An antibody Fv against an anthozoan profilin

A tyrosine on the last helix of this anthozoan profilin lies at the center of the site, between a lysine and an isoleucine, each one turn away. Profilin is a small actin-binding protein, and the binder is an antibody Fv. Every structure and outcome here is computed, and nothing has been measured.

Target sequence: MSWQNFVEESLLGTSQVARAAIHGLDGKRYASSAGFVVLPSEAQALISGITKDPSPFYSKGIAVNRTKYIFVRSDPGHAIYCRKGKEGVVAVKTNKCLLIGGYTDGMQAGWCSAVIEKLANYFIAIGY

Starting Fv: VH: EVQLQQSGTVLARPGASVKMSCKASGYTFTDYPMHWVKQRPGQGLEWIGTINPGDGVTSYNQKFKGKAKLTAVTSASTAYMEVSSLTNEDSAVYYCTRHYFFKIEEDLYWGQGTSVTVSS VL: DVLMTQTPLSLPVSLGDQASISCRSSQSYLRSNGNNEVEWYLQKPGQSPKLLIYKTSNRYSGVPDRFSGSGSGTDFTLKISRVEAEDLGVYYCFQIDGSFTFGGGTKLEIK

Predicted structure:
Amino acid sequence: MSWQNFVEESLLGTSQVARAAIHGLDGKRYASSAGFVVLPSEAQALISGITKDPSPFYSKGIAVNRTKYIFVRSDPGHAIYCRKGKEGVVAVKTNKCLLIGGYTDGMQAGWCSAVIEKLANYFIAIGY
Amino acid sequence: EVQLQQSGTVLARPGASVKMSCKASGYTFTDYPMHWVKQRPGQGLEWIGTINPGDGVTSYNQKFKGKAKLTAVTSASTAYMEVSSLTNEDSAVYYCTRHYFFKIEEDLYWGQGTSVTVSS
Amino acid sequence: DVLMTQTPLSLPVSLGDQASISCRSSQSYLRSNGNNEVEWYLQKPGQSPKLLIYKTSNRYSGVPDRFSGSGSGTDFTLKISRVEAEDLGVYYCFQIDGSFTFGGGTKLEIK
Repeated sequence: MSWQNFVEESLLGTSQVARAAIHGLDGKRYASSAGFVVLPSEAQALISGITKDPSPFYSKGIAVNRTKYIFVRSDPGHAIYCRKGKEGVVAVKTNKCLLIGGYTDGMQAGWCSAVIEKLANYFIAIGY
Repeated sequence: EVQLQQSGTVLARPGASVKMSCKASGYTFTDYPMHWVKQRPGQGLEWIGTINPGDGVTSYNQKFKGKAKLTAVTSASTAYMEVSSLTNEDSAVYYCTRHYFFKIEEDLYWGQGTSVTVSS
Repeated sequence: DVLMTQTPLSLPVSLGDQASISCRSSQSYLRSNGNNEVEWYLQKPGQSPKLLIYKTSNRYSGVPDRFSGSGSGTDFTLKISRVEAEDLGVYYCFQIDGSFTFGGGTKLEIK
């Protein structure tokens, strides 16, 4: 399986996602777009917020690629949404992966989220 | 160029098991998931499960957990499905298919099907 | 679990007629502004299914332009503007939604 092809073709290739990464649930990076290096500790914090407790994010924000974002909402067990001005990040958990996608100024958060969710549904269907 | 060649027709007794094969050629076997689909005579298509040959990860339709077992042998570019504890309800044509959702226009292939008949 | 409901189950036609087949998903699996995407397949007796339409409305390579797909949300339609003998068979809709789901099929047959 080429994780990098999913990032390049299935996420960035849609033009609805500006930056993306795929991590395992242990926080290990499987793939990322150029310059978007989500740390294993950042990925593990996102996974913990999705599955256990997002409340630390409410006041402290969410670090992604060393940038701090404001918490917007969580869908427990499924996803966390955050933003910084006109930019933002969505993190979606599957059975074995964390999918992280970002949008920038001029892009729509809802379309970015739809692309990430579509790939997440496919991963779940094929066992990830 | 891409081909999925399935094993031949099986006549089986109730209670037995059958293991059928799907040999892939014309592409890198470990780069794509392989799916299995059941079709009873005169009935529709049912997804059974998926195997990812590169790491052995599987996903099953809940209806087929414990009934079907998916494996792959990468050195032979061959996916296998074993159907156990056969009953008349297992009489069907079984297809393997390579479906890569994000590039379907370039990457969809079906095997020719394996017919299994379970007779008492 | 998501269900795909096709109507009608059987569609008798005369050659040259227009045909329309509906497919409805029991839920939208996207949590955002996106739409479900469906594929349409034709299966002739003794053959494996053949892809006609992907991503709801795109014709697969070699598929005649008399076939068209449309839809949004959870409701999808396949249309054949002028049915030819080679179009007869069973049509299936299909989507990916955390699993792989086929519709129940629609048999296109001569009156």

Numbering is sequential along each chain. All mutations are in the antibody, and other residues belong to profilin unless labelled heavy-chain or light-chain. The central tyrosine is Y122, flanked by K118 and I126. At the start, both third CDR loops meet Y122, CDR-H2 covers the tail from A125 to Y128, and CDR-L1 lies along E117 and K118. Each variant is compared with its parent, the best design so far.

The first variant carries light-chain L30->I, G98->S, S99->N and F100->I. Predicted binding is far weaker. Light-chain L30 rests against E117 and K118 in the parent, and light-chain F100 against A125 and I126. Isoleucine may fit these surfaces poorly, but no reliable pose emerges to test that idea.

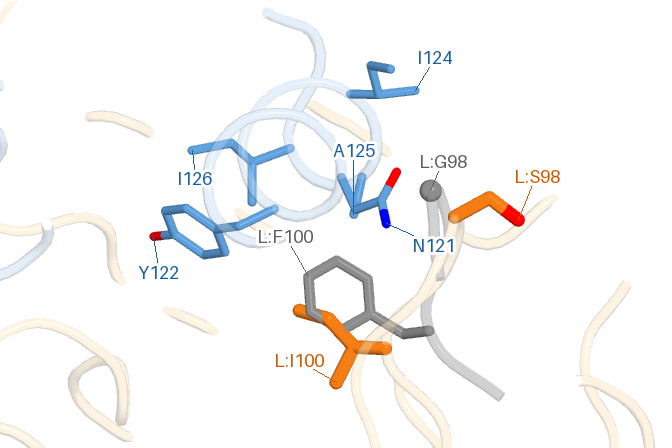
Light-chain F100->I and G98->S near profilin N121, A125 and I126, with old side chains gray, new ones orange and target residues blue. The close-ups each come from a single predicted structure, whose polar contacts are dashed; the text counts only contacts that most of the models share.

Heavy-chain V57->E and T58->R come with light-chain E37->L and S99->P. The predicted effect is strongly negative, and the pose is uncertain. Leucine cannot reproduce the salt bridge from light-chain E37 to K118, while glutamate puts a charge where heavy-chain V57 covers G127 and Y128. Either could be costly.

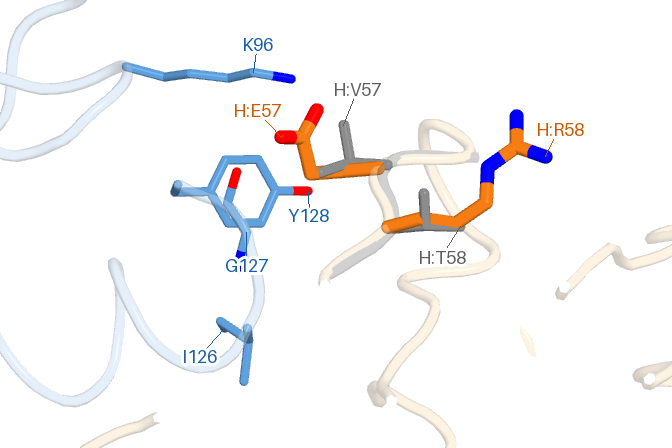
Heavy-chain V57->E and T58->R, laid onto the parent's pose, near I126, G127 and Y128.

Combining heavy-chain S59->F with light-chain Y29->I, L30->R and S99->V is computed to be highly unfavorable. No dependable complex is found. Phenylalanine lacks the hydroxyl with which heavy-chain S59 bonds to the A125 backbone, and arginine at light-chain 30 might repel neighboring K118.

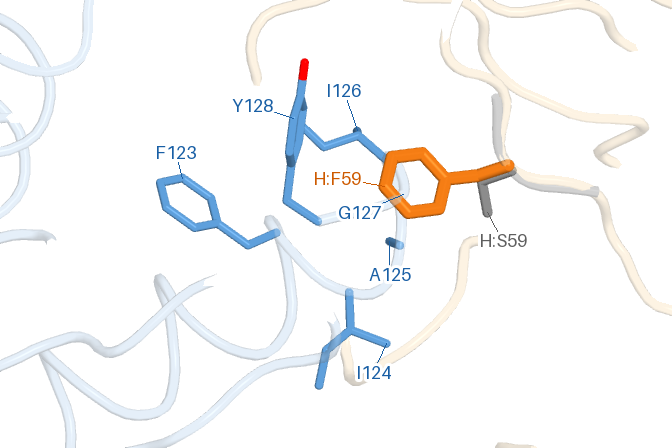
Heavy-chain S59->F, laid onto the parent's pose, near A125 and I126.

With heavy-chain P33->I and N52->I, in CDR-H1 and CDR-H2, predicted binding is much weaker. Both isoleucines touch I126, and the second also reaches M1 and Y128, but the asparagine's hydrogen bond to the I126 backbone disappears. Contacts from heavy-chain F102 to S10 and light-chain I96 to Y122 also lapse. Hydrophobic bulk seems a poor substitute for a well-placed polar group.

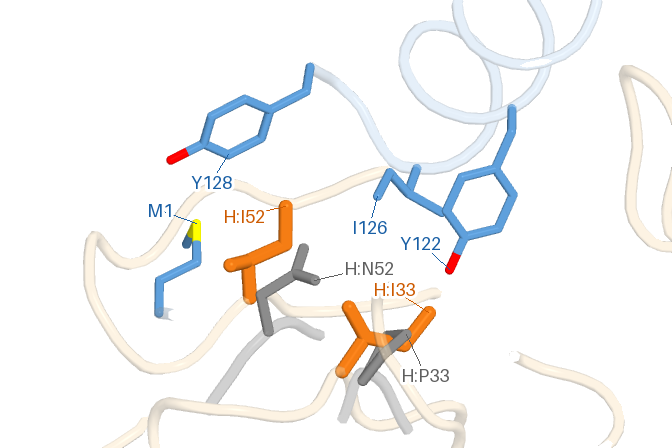
Heavy-chain N52->I and P33->I near M1, I126 and Y128.

Heavy-chain N52->G and F101->A, together with light-chain E37->A and F100->S, have a large negative predicted effect. These smaller residues give up the bond to I126, the salt bridge to K118, and rings lying on Y122 and I126. Without a credible pose, the losses cannot be ranked.

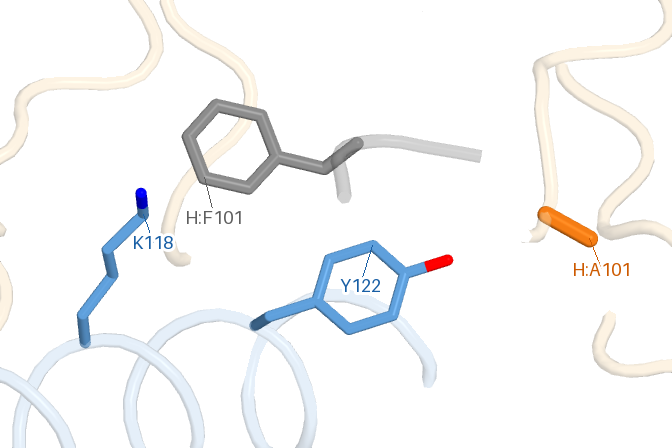
Heavy-chain F101->A, laid onto the parent's pose, near K118 and Y122.

Pairing heavy-chain Y100->D with light-chain Y29->P makes predicted binding far weaker, with no settled pose. The heavy-chain tyrosine, in CDR-H3, only grazes F6 and Y122, whereas the light-chain one leans on N121. Proline removes that ring and may distort CDR-L1.

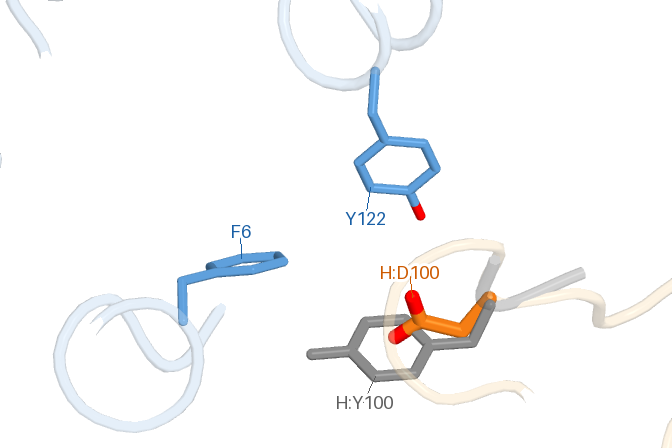
Heavy-chain Y100->D, laid onto the parent's pose, near F6 and Y122.

For heavy-chain D55->L with light-chain E37->D, the predicted effect is sharply negative. Leucine cannot accept the hydrogen bond that heavy-chain D55 takes from Y128. The light-chain aspartate keeps its charge but may be too short to reach K118, although the pose is too uncertain to tell.

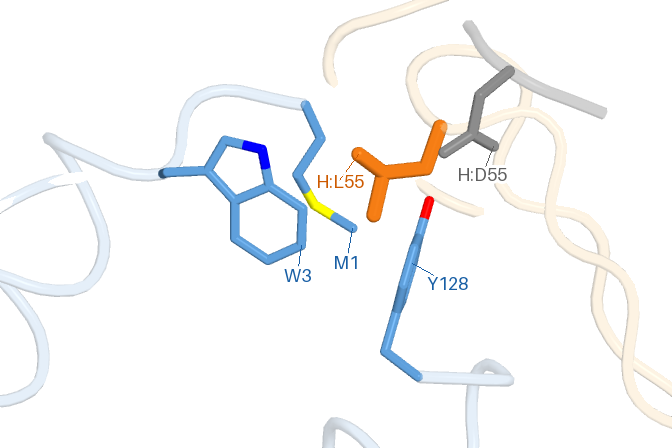
Heavy-chain D55->L, laid onto the parent's pose, near M1, W3 and Y128.

Heavy-chain P33->D plus F101->Y is computed to be very unfavorable. The original residues make nonpolar contacts, proline with I126 and phenylalanine with K118 and Y122. Burying a carboxylate or hydroxyl there could be expensive, but no trustworthy pose shows it.

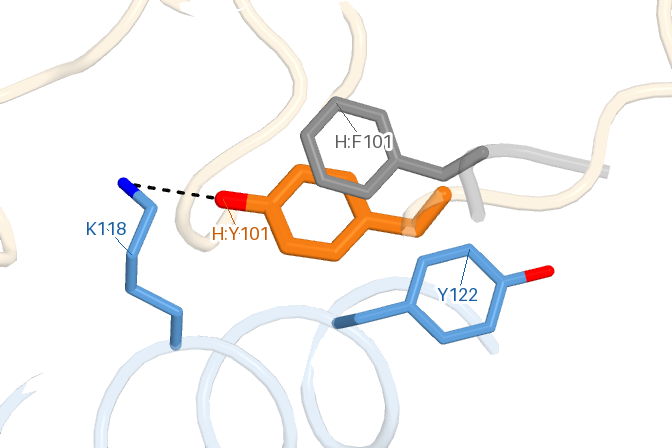
Heavy-chain F101->Y near K118 and Y122.

Heavy-chain F102->M and E105->K are joined by light-chain I96->V and G98->R. Predicted binding is stronger, and all four pass into a new parent. The flexible methionine in CDR-H3 keeps L119 and Y122, trades F6 for K118, and hydrogen-bonds through its backbone to S10. In CDR-L3, arginine lies against N121 and I124, which glycine scarcely reached, and valine retains Y122. The new lysine has no steady partner. Heavy-chain D31 and Y100 gain backbone bonds to S2 and F6. Broader coverage may explain the gain, though no mutation is isolated.

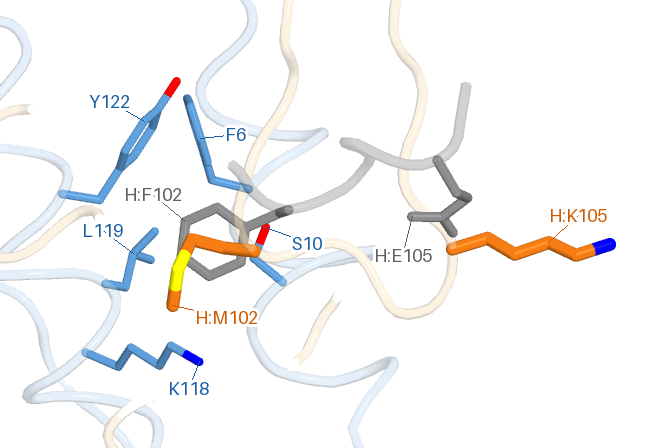
Heavy-chain F102->M and E105->K near F6, S10, K118, L119 and Y122.

Light-chain G34->V and S99->T leave predicted binding about the same, and the parent stands. Valine adds a contact from CDR-L1 to A114, while threonine, like serine, just brushes A125. Heavy-chain D55 stops packing against Y128, perhaps offsetting the addition.

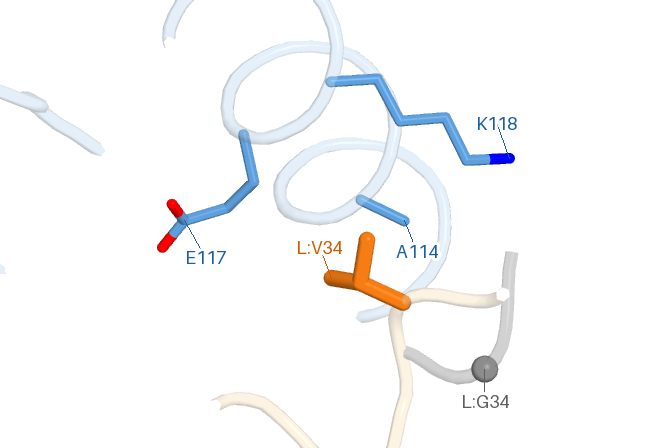
Light-chain G34->V, with the parent laid onto the new pose, near A114, E117 and K118.

A variant with heavy-chain N52->V and Y100->Q and light-chain D97->H and S99->Y has a negative predicted effect. Valine touches M1 and Y128 but, like isoleucine earlier, loses the bond to I126. Glutamine stays on F6 without the tyrosine's bonds to the N5 and F6 backbone, and heavy-chain M102 loses contact with Y122. Both light-chain replacements remain peripheral. The result again suggests that the asparagine matters.

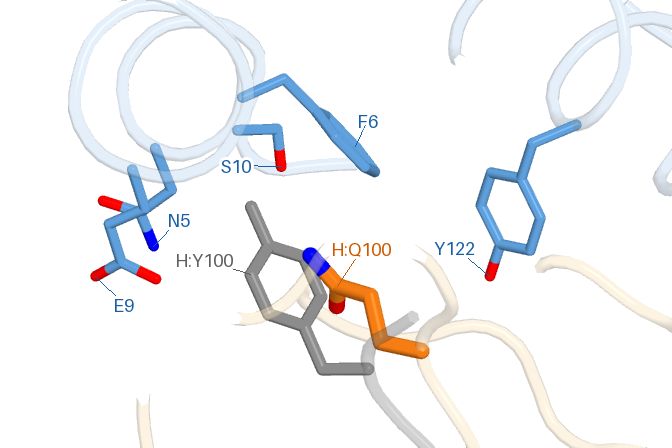
Heavy-chain Y100->Q near N5, F6 and Y122.

Heavy-chain M102->F with light-chain R31->Y, N35->K and D97->N is computed to be roughly neutral and is not kept. Phenylalanine preserves the contacts with S10, K118 and Y122 but not L119, so methionine appears dispensable. Tyrosine covers D75, H78 and E117 without the arginine's salt bridge to D75 or hydrogen bond to H78. Lysine meets A114, and asparagine only skims N121. Packing may compensate for the lost polar contacts.

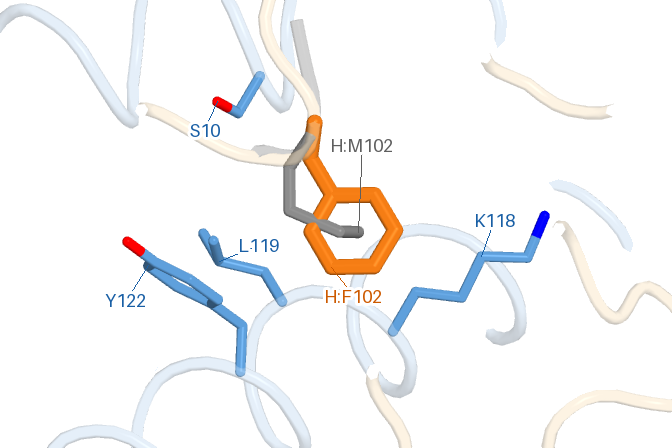
Heavy-chain M102->F near S10, K118, L119 and Y122.

Predicted binding is weaker with heavy-chain D31->W and F101->H and light-chain S32->R and D97->L. Tryptophan touches S2 but loses the backbone bond, and histidine offers Y122 a smaller, more polar ring. The arginine finds no steady partner, and leucine hardly meets N121. Light-chain R98 no longer packs on N121, and light-chain K55 approaches K118, where like charges may repel.

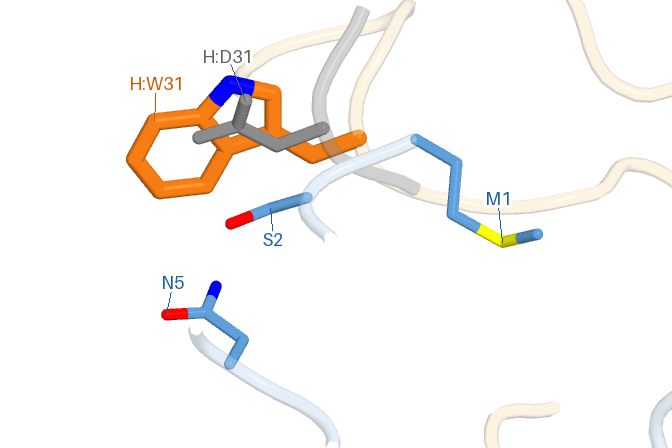
Heavy-chain D31->W near M1, S2 and N5.

Heavy-chain Y100->D and E106->S, both in CDR-H3, are computed to be favorable, and this variant becomes the parent. Neither new residue holds a steady contact, and the tyrosine's bonds to N5 and F6 vanish. Instead, light-chain L30 settles on E117 and K118, and the backbone of light-chain N35 bonds to K118. The benefit may be indirect, through a shift in how the Fv sits. The earlier failure of Y100->D may therefore reflect its proline companion or its different parent.

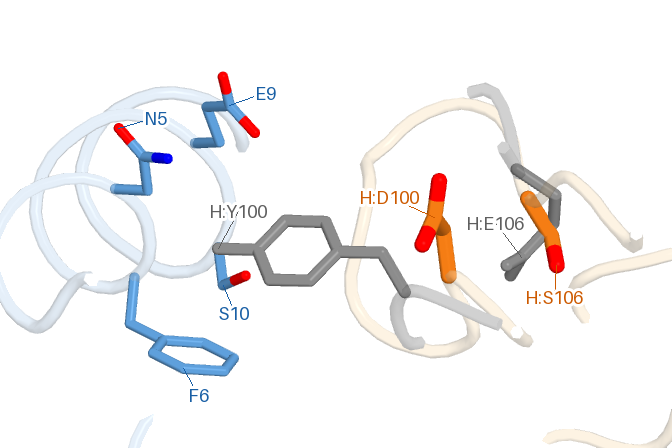
Heavy-chain Y100->D and E106->S near N5, F6, E9 and S10.

The predicted effect of heavy-chain S59->I with F101->G is negative. Isoleucine spreads over A125, I126 and G127 but forfeits the bond to A125, and glycine leaves Y122 almost untouched. Light-chain L30 loses E117 and K118, and light-chain R98 loses its bond to N121. New contacts, including a salt bridge from heavy-chain K103 to E9, apparently do not compensate.

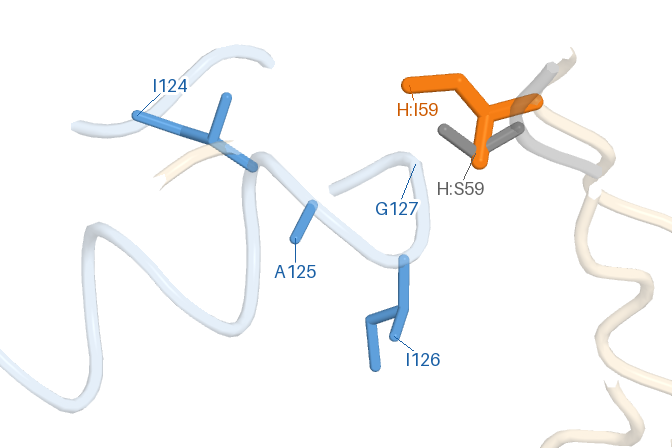
Heavy-chain S59->I near I124, A125, I126 and G127.

The best design overall carries heavy-chain Y100->D, F102->M, E105->K and E106->S with light-chain I96->V and G98->R. Its interface is confidently modelled, and its predicted binding is far stronger than at the start.

Final Fv: VH: EVQLQQSGTVLARPGASVKMSCKASGYTFTDYPMHWVKQRPGQGLEWIGTINPGDGVTSYNQKFKGKAKLTAVTSASTAYMEVSSLTNEDSAVYYCTRHDFMKIKSDLYWGQGTSVTVSS VL: DVLMTQTPLSLPVSLGDQASISCRSSQSYLRSNGNNEVEWYLQKPGQSPKLLIYKTSNRYSGVPDRFSGSGSGTDFTLKISRVEAEDLGVYYCFQVDRSFTFGGGTKLEIK

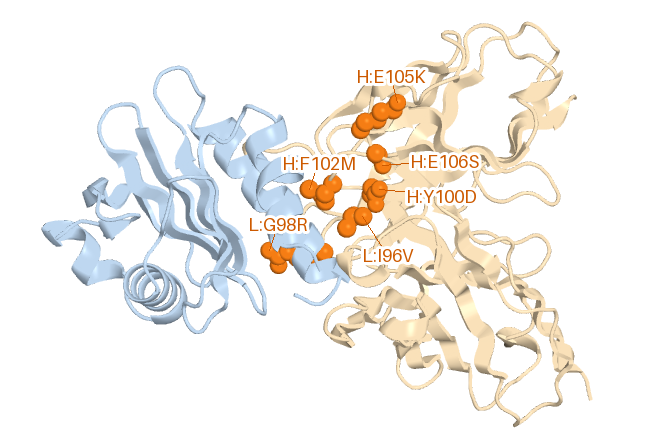
The final complex, with profilin pale blue, the Fv pale orange and side chains that differ from the start as orange spheres.

Because mutations always come in groups, the preferences of this site are inferences. The predictions favor a nonpolar enclosure for Y122: phenylalanines at heavy-chain 101 and light-chain 100, methionine or phenylalanine at heavy-chain 102, and a branched aliphatic residue at light-chain 96. Along the tail they favor small polar side chains, with heavy-chain N52 and S59 bonding to the backbone of I126 and A125, and heavy-chain D55 to Y128. K118 suits glutamate at light-chain 37 with leucine at light-chain 30, while arginine at light-chain 98 reaches N121 and I124. Light-chain 31 accommodates arginine or tyrosine. The changes to avoid, by these predictions, are replacing the tail's hydrogen-bonding partners with hydrophobic bulk, shrinking or polarizing the rings around Y122, and shortening or neutralizing the acid that faces K118.